Side-chain edits in a minibinder against a Dermacoccus YbjN domain-containing protein

A glycine, the one residue with no side chain, sat in a strand of the binding site on the YbjN domain-containing protein from Dermacoccus. Around it lay a largely nonpolar sheet, bordered by polar and charged residues.

Target sequence: MTELDSHLGFQDVPRELEAIAFALGSSGWTDCSLTASDGFTLTVRASYVSDVLADFLDAAWTLATESSRAASFVLHREPDATIVGCLATENHILLLITSSDDRRAYRFTSTSERLARLIYDGVAAVDRGAYLDTWSTHPFPEERLSNLGELLGAQQGVSPSGPRTRRAPG

Starting binder, 65 residues in three helices: MTRQNVLNNADEAEELVRIAGGSDKVERLFRAIQIILAQADAAKTSEEFRELYELLEEVKELLRQ

Here is the predicted structure of the unmutated complex.
Amino acid sequence: MTELDSHLGFQDVPRELEAIAFALGSSGWTDCSLTASDGFTLTVRASYVSDVLADFLDAAWTLATESSRAASFVLHREPDATIVGCLATENHILLLITSSDDRRAYRFTSTSERLARLIYDGVAAVDRGAYLDTWSTHPFPEERLSNLGELLGAQQGVSPSGPRTRRAPG
Amino acid sequence: MTRQNVLNNADEAEELVRIAGGSDKVERLFRAIQIILAQADAAKTSEEFRELYELLEEVKELLRQ
Repeated sequence: MTELDSHLGFQDVPRELEAIAFALGSSGWTDCSLTASDGFTLTVRASYVSDVLADFLDAAWTLATESSRAASFVLHREPDATIVGCLATENHILLLITSSDDRRAYRFTSTSERLARLIYDGVAAVDRGAYLDTWSTHPFPEERLSNLGELLGAQQGVSPSGPRTRRAPG
Repeated sequence: MTRQNVLNNADEAEELVRIAGGSDKVERLFRAIQIILAQADAAKTSEEFRELYELLEEVKELLRQ
């Protein structure tokens, strides 16, 4: 218990997530910036080892389709890593960003549909030409992005370029 | 003890998170899993992995309550 308590970290400030953006750096590095509604911005970096865009899209898909209440993945940064964890609760989605070297964690809140929309918009804004130029060890995730977009269109109740799936009204 | 042993144990803990619901306790324990995974990425020795594995065992016990 005492060792677990030292690992839990009890002082973080929850923030409502407002935006996610991806900026391509040199040599395959990607910066992911998470902006809260109060203006706080956290930027995390991932090396080319990580398929950052696909990982975010997979998490969005998993939560939006309710195939799991939890999704997590690793952004590798050499020598450290950042863990991204998503958890659906009764009332919201919790997004946790945790660094491997200092046990600091940042907590953002959203909803399943809003988080998926933010991730979709962030990935869709990435310049494909620039992506190919950055030592892409990972192809741009066109199919994942398209599938998520179709899901989001169906959830809004918009007449379709995609099939309607179940609900949620709203 | 290896990194993969820790990763497999974390998968088991996340399964319990999926079952347990969304209380403050579960959110804290989910964060603990993420912290432990971050530390497993940095760890190098079998002793380090065993310590992290044992922390995940504690997380799983707390999730079962």

All structures and binding effects described here were computed, and none was measured. Each trial edited the template, meaning the best binder up to that point.

Trial 1. Gly22Met + Asp41Tyr in the binder gave far better predicted binding than the start. On helix 2, Asp41 had touched only target Ala81, whereas tyrosine also reached Val74, His76 and Ile83. In the binder's loop, Met22 rested on target Arg69 and Thr89, which glycine had merely grazed. Either edit may have helped by burying more surface, and both entered the template.

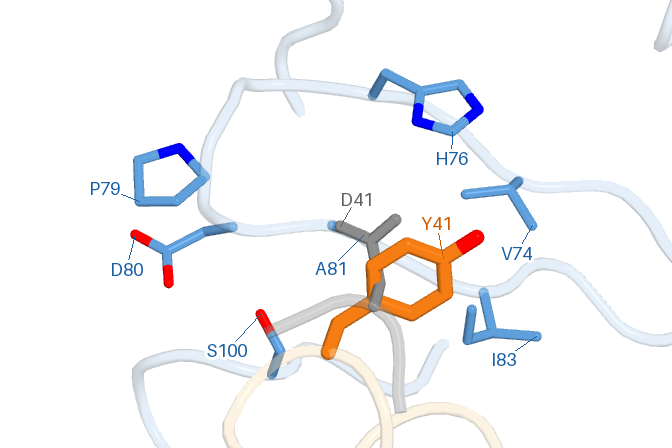
Asp41Tyr, with the old side chain gray, the new one orange, and target residues including Val74, His76, Ala81 and Ile83 blue. These views use one predicted model apiece and draw its polar contacts as dashes; a bond that most other predictions lack is treated as absent in the text.

Trial 2. Met22Glu + Tyr41Met pushed predicted binding downward. Glu22 hydrogen-bonded to the backbone of target Glu90 but left Arg69, while Met41 lost target His76 and Ile83. A flexible chain probably covered this patch less well than a ring, although the loop edit may have contributed. Neither was kept.

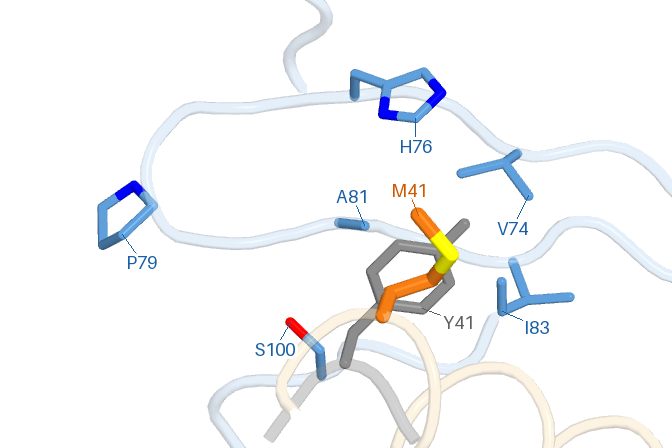
Tyr41Met beside target Val74, His76, Ala81 and Ile83.

Trial 3. Introduced into the template, Val26Glu produced a large loss in modelled binding and was dropped. Val26, on helix 2, had made no lasting target contact, and glutamate only brushed target Arg69 and Leu87. The binder shifted, losing the backbone hydrogen bond from its Ala20 to target Arg69. Valine may have helped seat the binder indirectly.

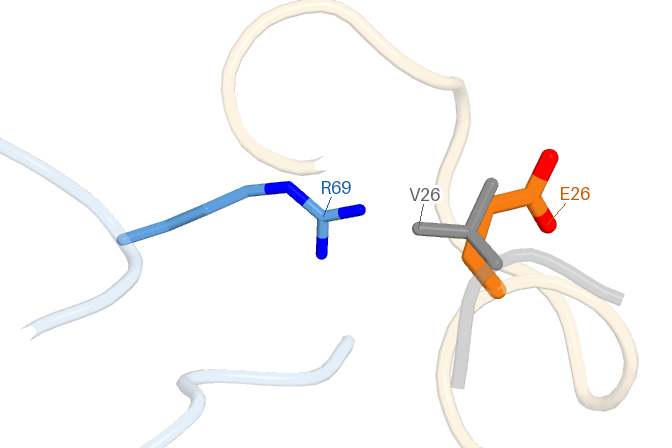
Val26Glu near target Arg69.

Trial 4. Glu14Gly + Leu37Pro rendered the binder far less potent in the prediction, and the template stayed. Helix 1 lost the hydrogen bond from Glu14 to target Ser72, and position 37 let go of target Ile83. Glycine and proline also tend to destabilize helices, so either could have been responsible.

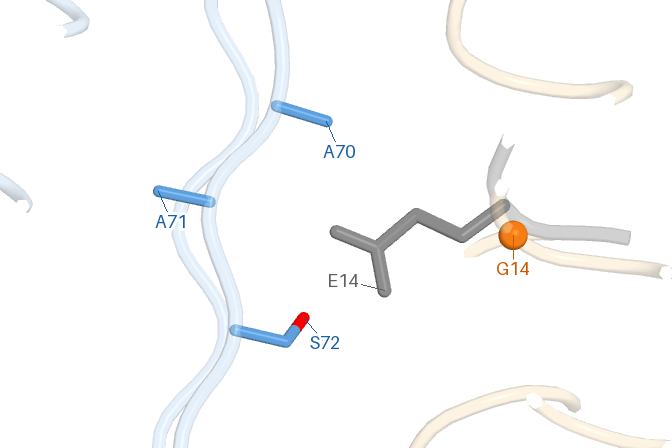
Glu14Gly opposite target Ala70, Ala71 and Ser72.

Trial 5. The interaction made by the Arg18Lys + Arg31Met variant gained computed strength, and this became the template. Arg31 on helix 2 had stood close to the like charge of target Arg107. Methionine lay against that arginine and target Phe10 while retaining Leu94 and Leu96. Relief of repulsion was a plausible cause, though Lys18 also settled onto target Ala70.

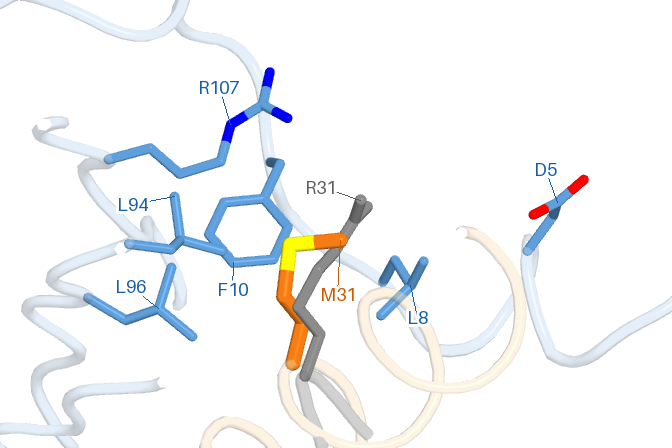
Arg31Met among target Phe10, Leu94, Leu96 and Arg107.

Trial 6. With Tyr41Ala + Val59Ala made, binding was expected to be far poorer, so both were discarded. Ala41 gave up target Val74, His76, Ala81 and Ile83, whereas Ala59 on helix 3 still touched target Leu4. That contrast suggested the missing ring as the larger cost, without isolating it.

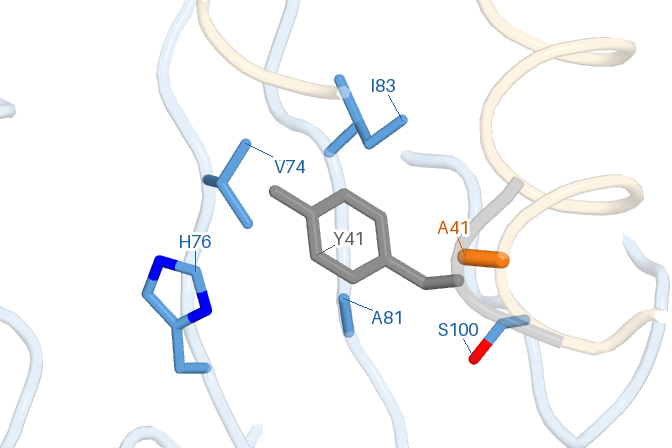
Tyr41Ala facing target Val74, His76, Ala81 and Ile83.

Trial 7. Leu37Val + Ala38Gln left the binder predicted to be on par with the template, which was retained. Valine preserved the contact with target Ile83. Gln38 reached beyond target Thr98 to Ser99 and Ser100, hydrogen-bonding to the Ser99 backbone. The new bond perhaps only repaid the cost of displacing water.

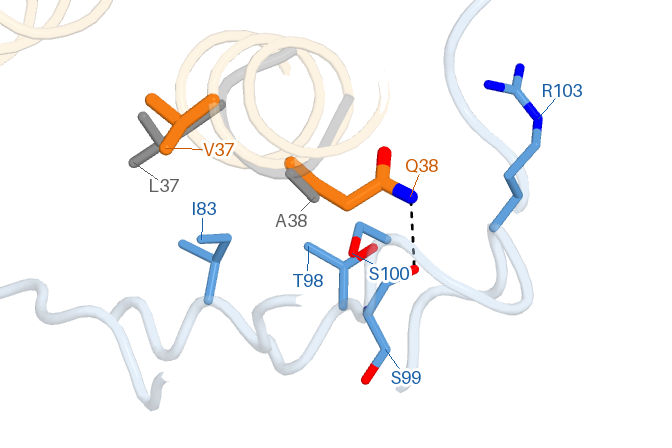
Leu37Val + Ala38Gln with target Ile83, Thr98, Ser99 and Ser100.

Trial 8. Arg28Lys + Met31Glu moved predicted binding essentially nowhere and was not adopted. Position 28 lost its salt bridge to target Asp5, while Glu31 formed one with target Arg107 but left Phe10 and Leu94. The gains and losses may have cancelled.

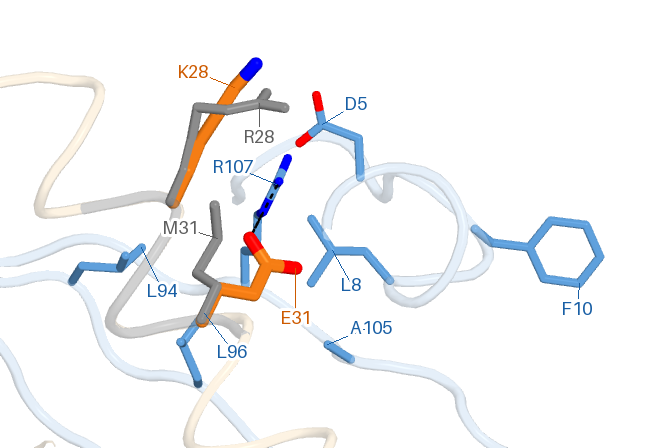
Arg28Lys + Met31Glu with target Asp5, Leu96 and Arg107.

Trial 9. Placed in the template, Gln34Leu + Ile35His produced a loss in computed binding and was set aside. On helix 2, Leu34 added target Ser72 and Ile83. His35 hydrogen-bonded to target Thr98 and the Arg103 backbone but lost Phe10. Binder Lys18, Gly21 and Met22 also lost contacts, and the mixed changes offered no clear explanation.

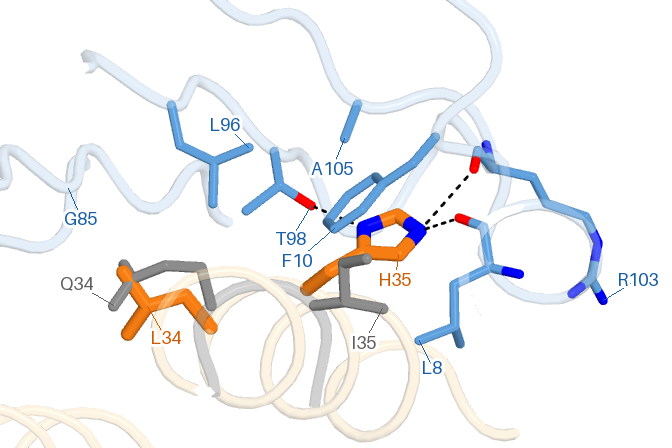
Gln34Leu + Ile35His near target Phe10, Leu96, Thr98 and Arg103.

Trial 10. Val26Phe + Phe30Met made the modelled binder much less potent, and neither edit was kept. Phe30 on helix 2 had lain across target Gly85, Cys86 and Leu87, where the glycine presumably left room for a flat ring. Methionine held only Leu87. Phe26 gained a hold on target Arg69, but its bulk may have carried its own cost.

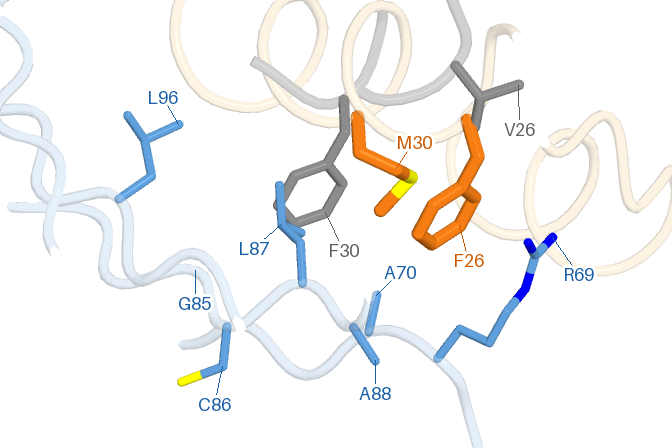
Val26Phe + Phe30Met by target Arg69, Gly85, Cys86 and Leu87.

Trial 11. The Gly21Pro + Leu55Arg variant gained predicted binding strength over the template and replaced it. The edited residues' contacts did not explain this: position 21 lost a backbone hydrogen bond to target Arg69, and position 55 on helix 3 left target His7. However, binder Val17 gained a backbone bond to Arg69, and binder Met22 settled against target Arg69 and Leu87. Proline may have stiffened the loop in a useful shape.

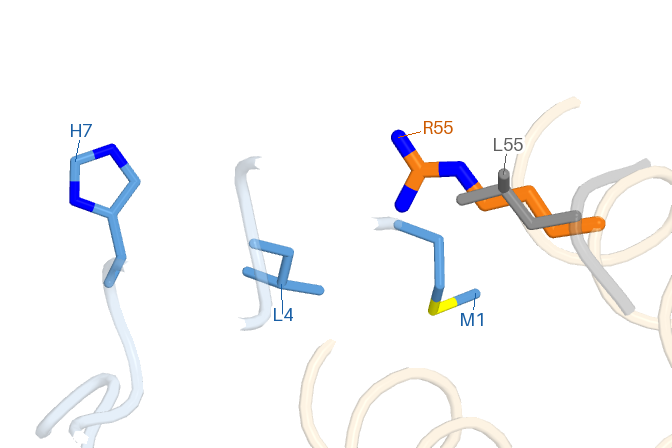
Leu55Arg near target Met1, Leu4 and His7.

Trial 12. Once Leu37Arg was made, binding was predicted to be better, and the edit was carried forward. Arginine still leaned on target Ile83 and added a hydrogen bond to Ser72, while binder Gln34 gained target Ile83 and Gly85. A long nonpolar stem with a polar tip seemed to suit this mixed surface.

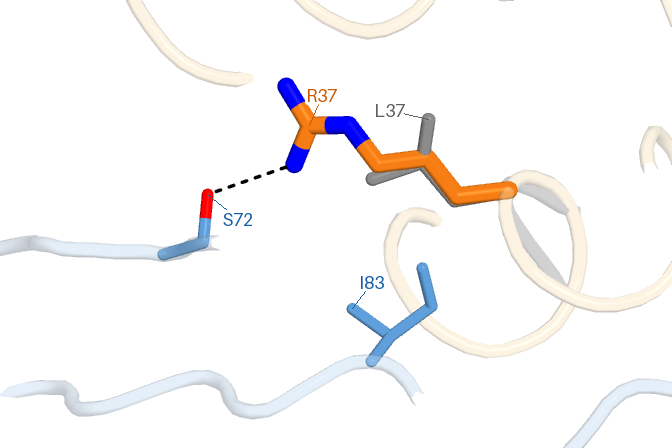
Leu37Arg beside target Ser72 and Ile83.

Trial 13. Lys18Arg + Met22Leu gave a binder computed to be level with the template, which stayed. Arg18 hydrogen-bonded to target Ser68 and, through its backbone, to Arg69. Leu22 kept target Arg69 and Thr89 but not Leu87. Both edits conserved the side chain's character, which probably explained the tolerance.

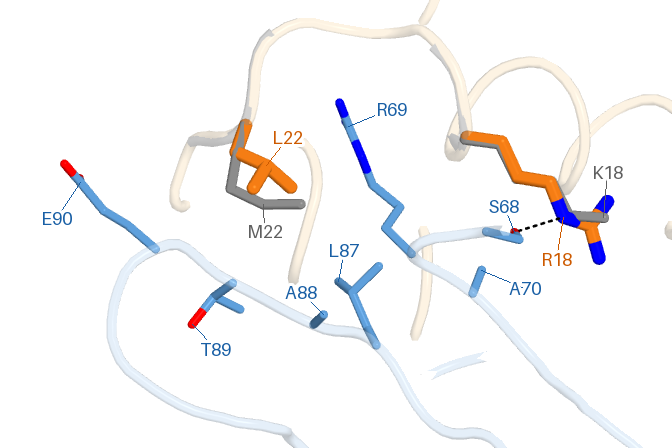
Lys18Arg + Met22Leu with target Ser68, Arg69, Leu87 and Thr89.

Trial 14. Arg28Ala + Ala42Gly pushed modelled binding neither up nor down and was not retained. Position 28 gave up target Met1 and the salt bridge to Asp5, and Gly42 scarcely reached target Ser100. These contacts apparently contributed little, as is common for salt bridges exposed to water.

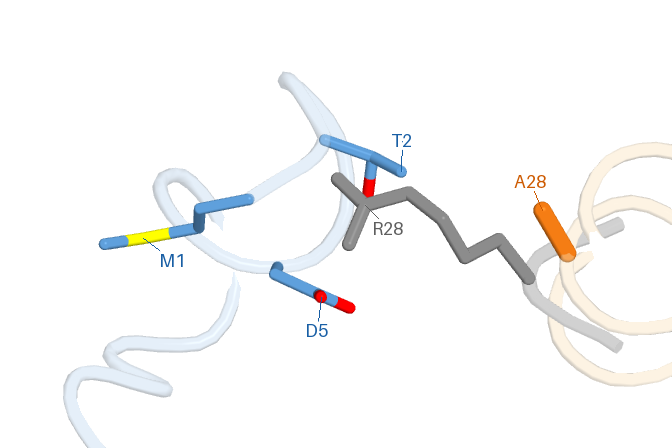
Arg28Ala near target Met1, Thr2 and Asp5.

Trial 15. Brought into the template, Glu14Asn + Gln34Tyr caused a large predicted loss and was rejected. Tyr34 kept glutamine's packing partners and hydrogen-bonded to target Ser72, but binder positions 14 and 37 both lost their bonds to that serine. Asparagine may have been too short, or the ring may have displaced better partners.

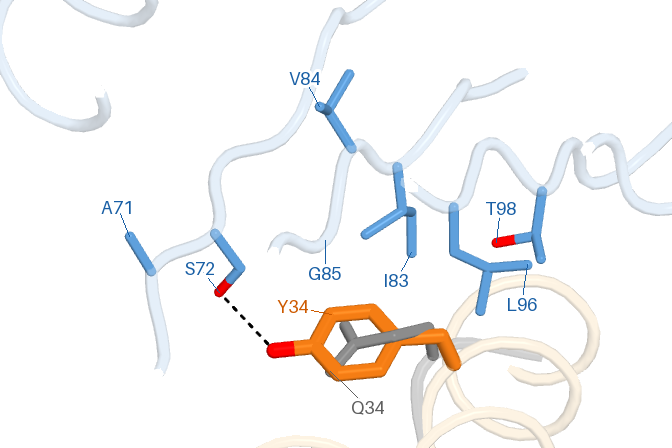
Gln34Tyr among target Ser72, Ile83, Gly85, Leu96 and Thr98.

Trial 16. Phe30Val rendered the binder less potent in the computation, leaving the template unchanged. Valine touched target Leu87 but no longer Ala70, Gly85 or Cys86. This lone edit showed that Phe30 mattered, probably because a short, branched side chain could not span the space above the glycine.

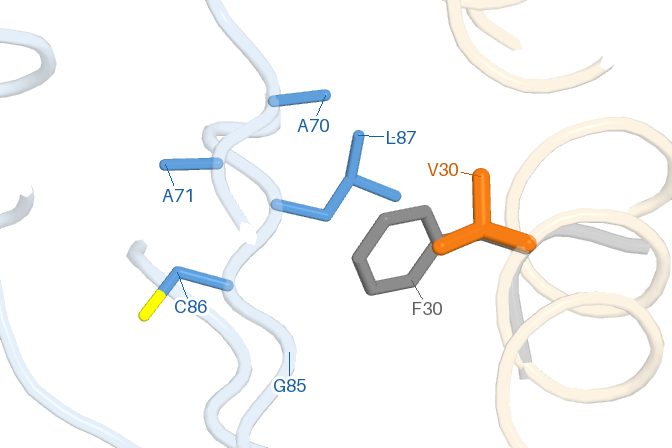
Phe30Val over target Ala70, Gly85, Cys86 and Leu87.

Trial 17. The Leu62Met variant kept the predicted binding strength of the template and did not replace it. Neither side chain at this helix 3 position made persistent contact with the target, consistent with a harmless nonpolar exchange.

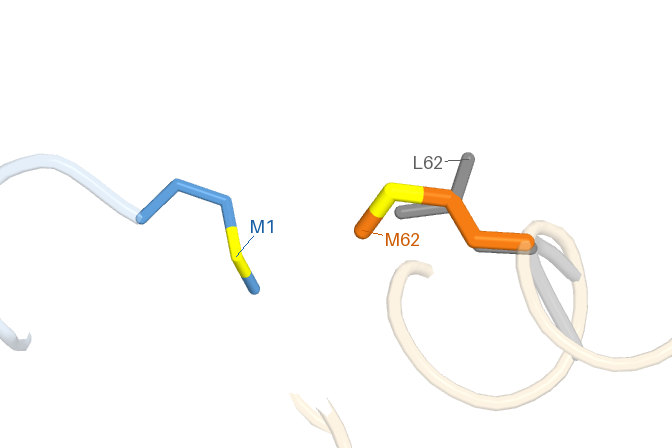
Leu62Met with target Met1.

Trial 18. With Arg28Lys + Met31Ile made, binding was expected to be comparable, and the template stood. Lys28 traded target Met1 and Asp5 for Leu4. Ile31 left target Arg107 but kept Leu94 and Leu96 and added Leu4 and Leu8. This leucine-rich patch appeared to accept different nonpolar shapes.

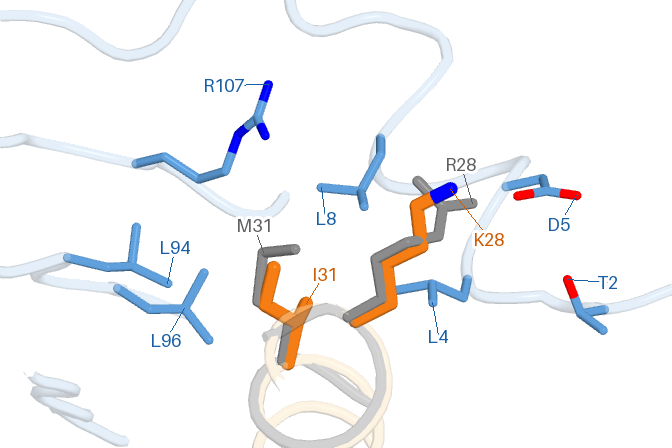
Arg28Lys + Met31Ile amid target Leu4, Asp5, Leu8, Leu94 and Leu96.

Trial 19. Phe30Arg + Ile35Phe in the binder gave far poorer predicted binding and was dropped. Arg30 hydrogen-bonded to the backbone of target Ala71 and Cys86 but retained only Leu87 as a packing partner. Phe35 spread onto target Leu8, Arg104 and Ala105, while binder Glu14 lost its bond to target Ser72. Burying a charge, crowding by the new ring, or both could have outweighed the added contacts.

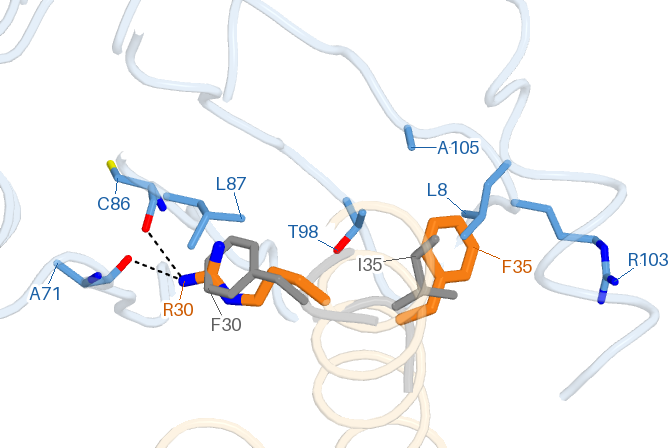
Phe30Arg + Ile35Phe with target Leu8, Ala71, Cys86, Leu87 and Thr98.

The best design overall came from trial 12 and was predicted to bind far better than the start, with a confidently modelled interface. It carried Arg18Lys + Gly21Pro + Gly22Met + Arg31Met + Leu37Arg + Asp41Tyr + Leu55Arg.

Final sequence: MTRQNVLNNADEAEELVKIAPMSDKVERLFMAIQIIRAQAYAAKTSEEFRELYERLEEVKELLRQ

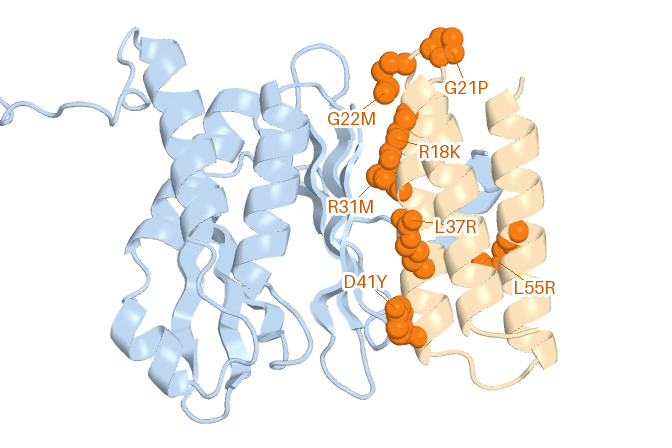
The final complex, with the target pale blue, the binder pale orange and side chains that differ from the start as orange spheres.

The predictions favored a binder whose second helix carried two aromatic rings: Phe30 over target Gly85 to Leu87, and Tyr41 against target Val74, His76 and Ala81, although position 41 was never edited alone. Between them, they favored Arg37 reaching target Ser72 and Ile83, and a nonpolar or acidic residue at position 31, near target Arg107. Paired edits also supported Glu14 as a partner for target Ser72, and a loop with Pro21 followed by methionine or leucine. Binder positions 28, 38, 42 and 62 tolerated the changes tried.

The predictions disfavored shrinking Phe30 or placing glutamate at position 26. Less directly, they argued against positive charge at 30 or 31, helix-breaking residues at 14 or 37, and rings at 26, 34 or 35. Added hydrogen bonds were no guarantee of better predicted binding, particularly when existing packing was lost in making them.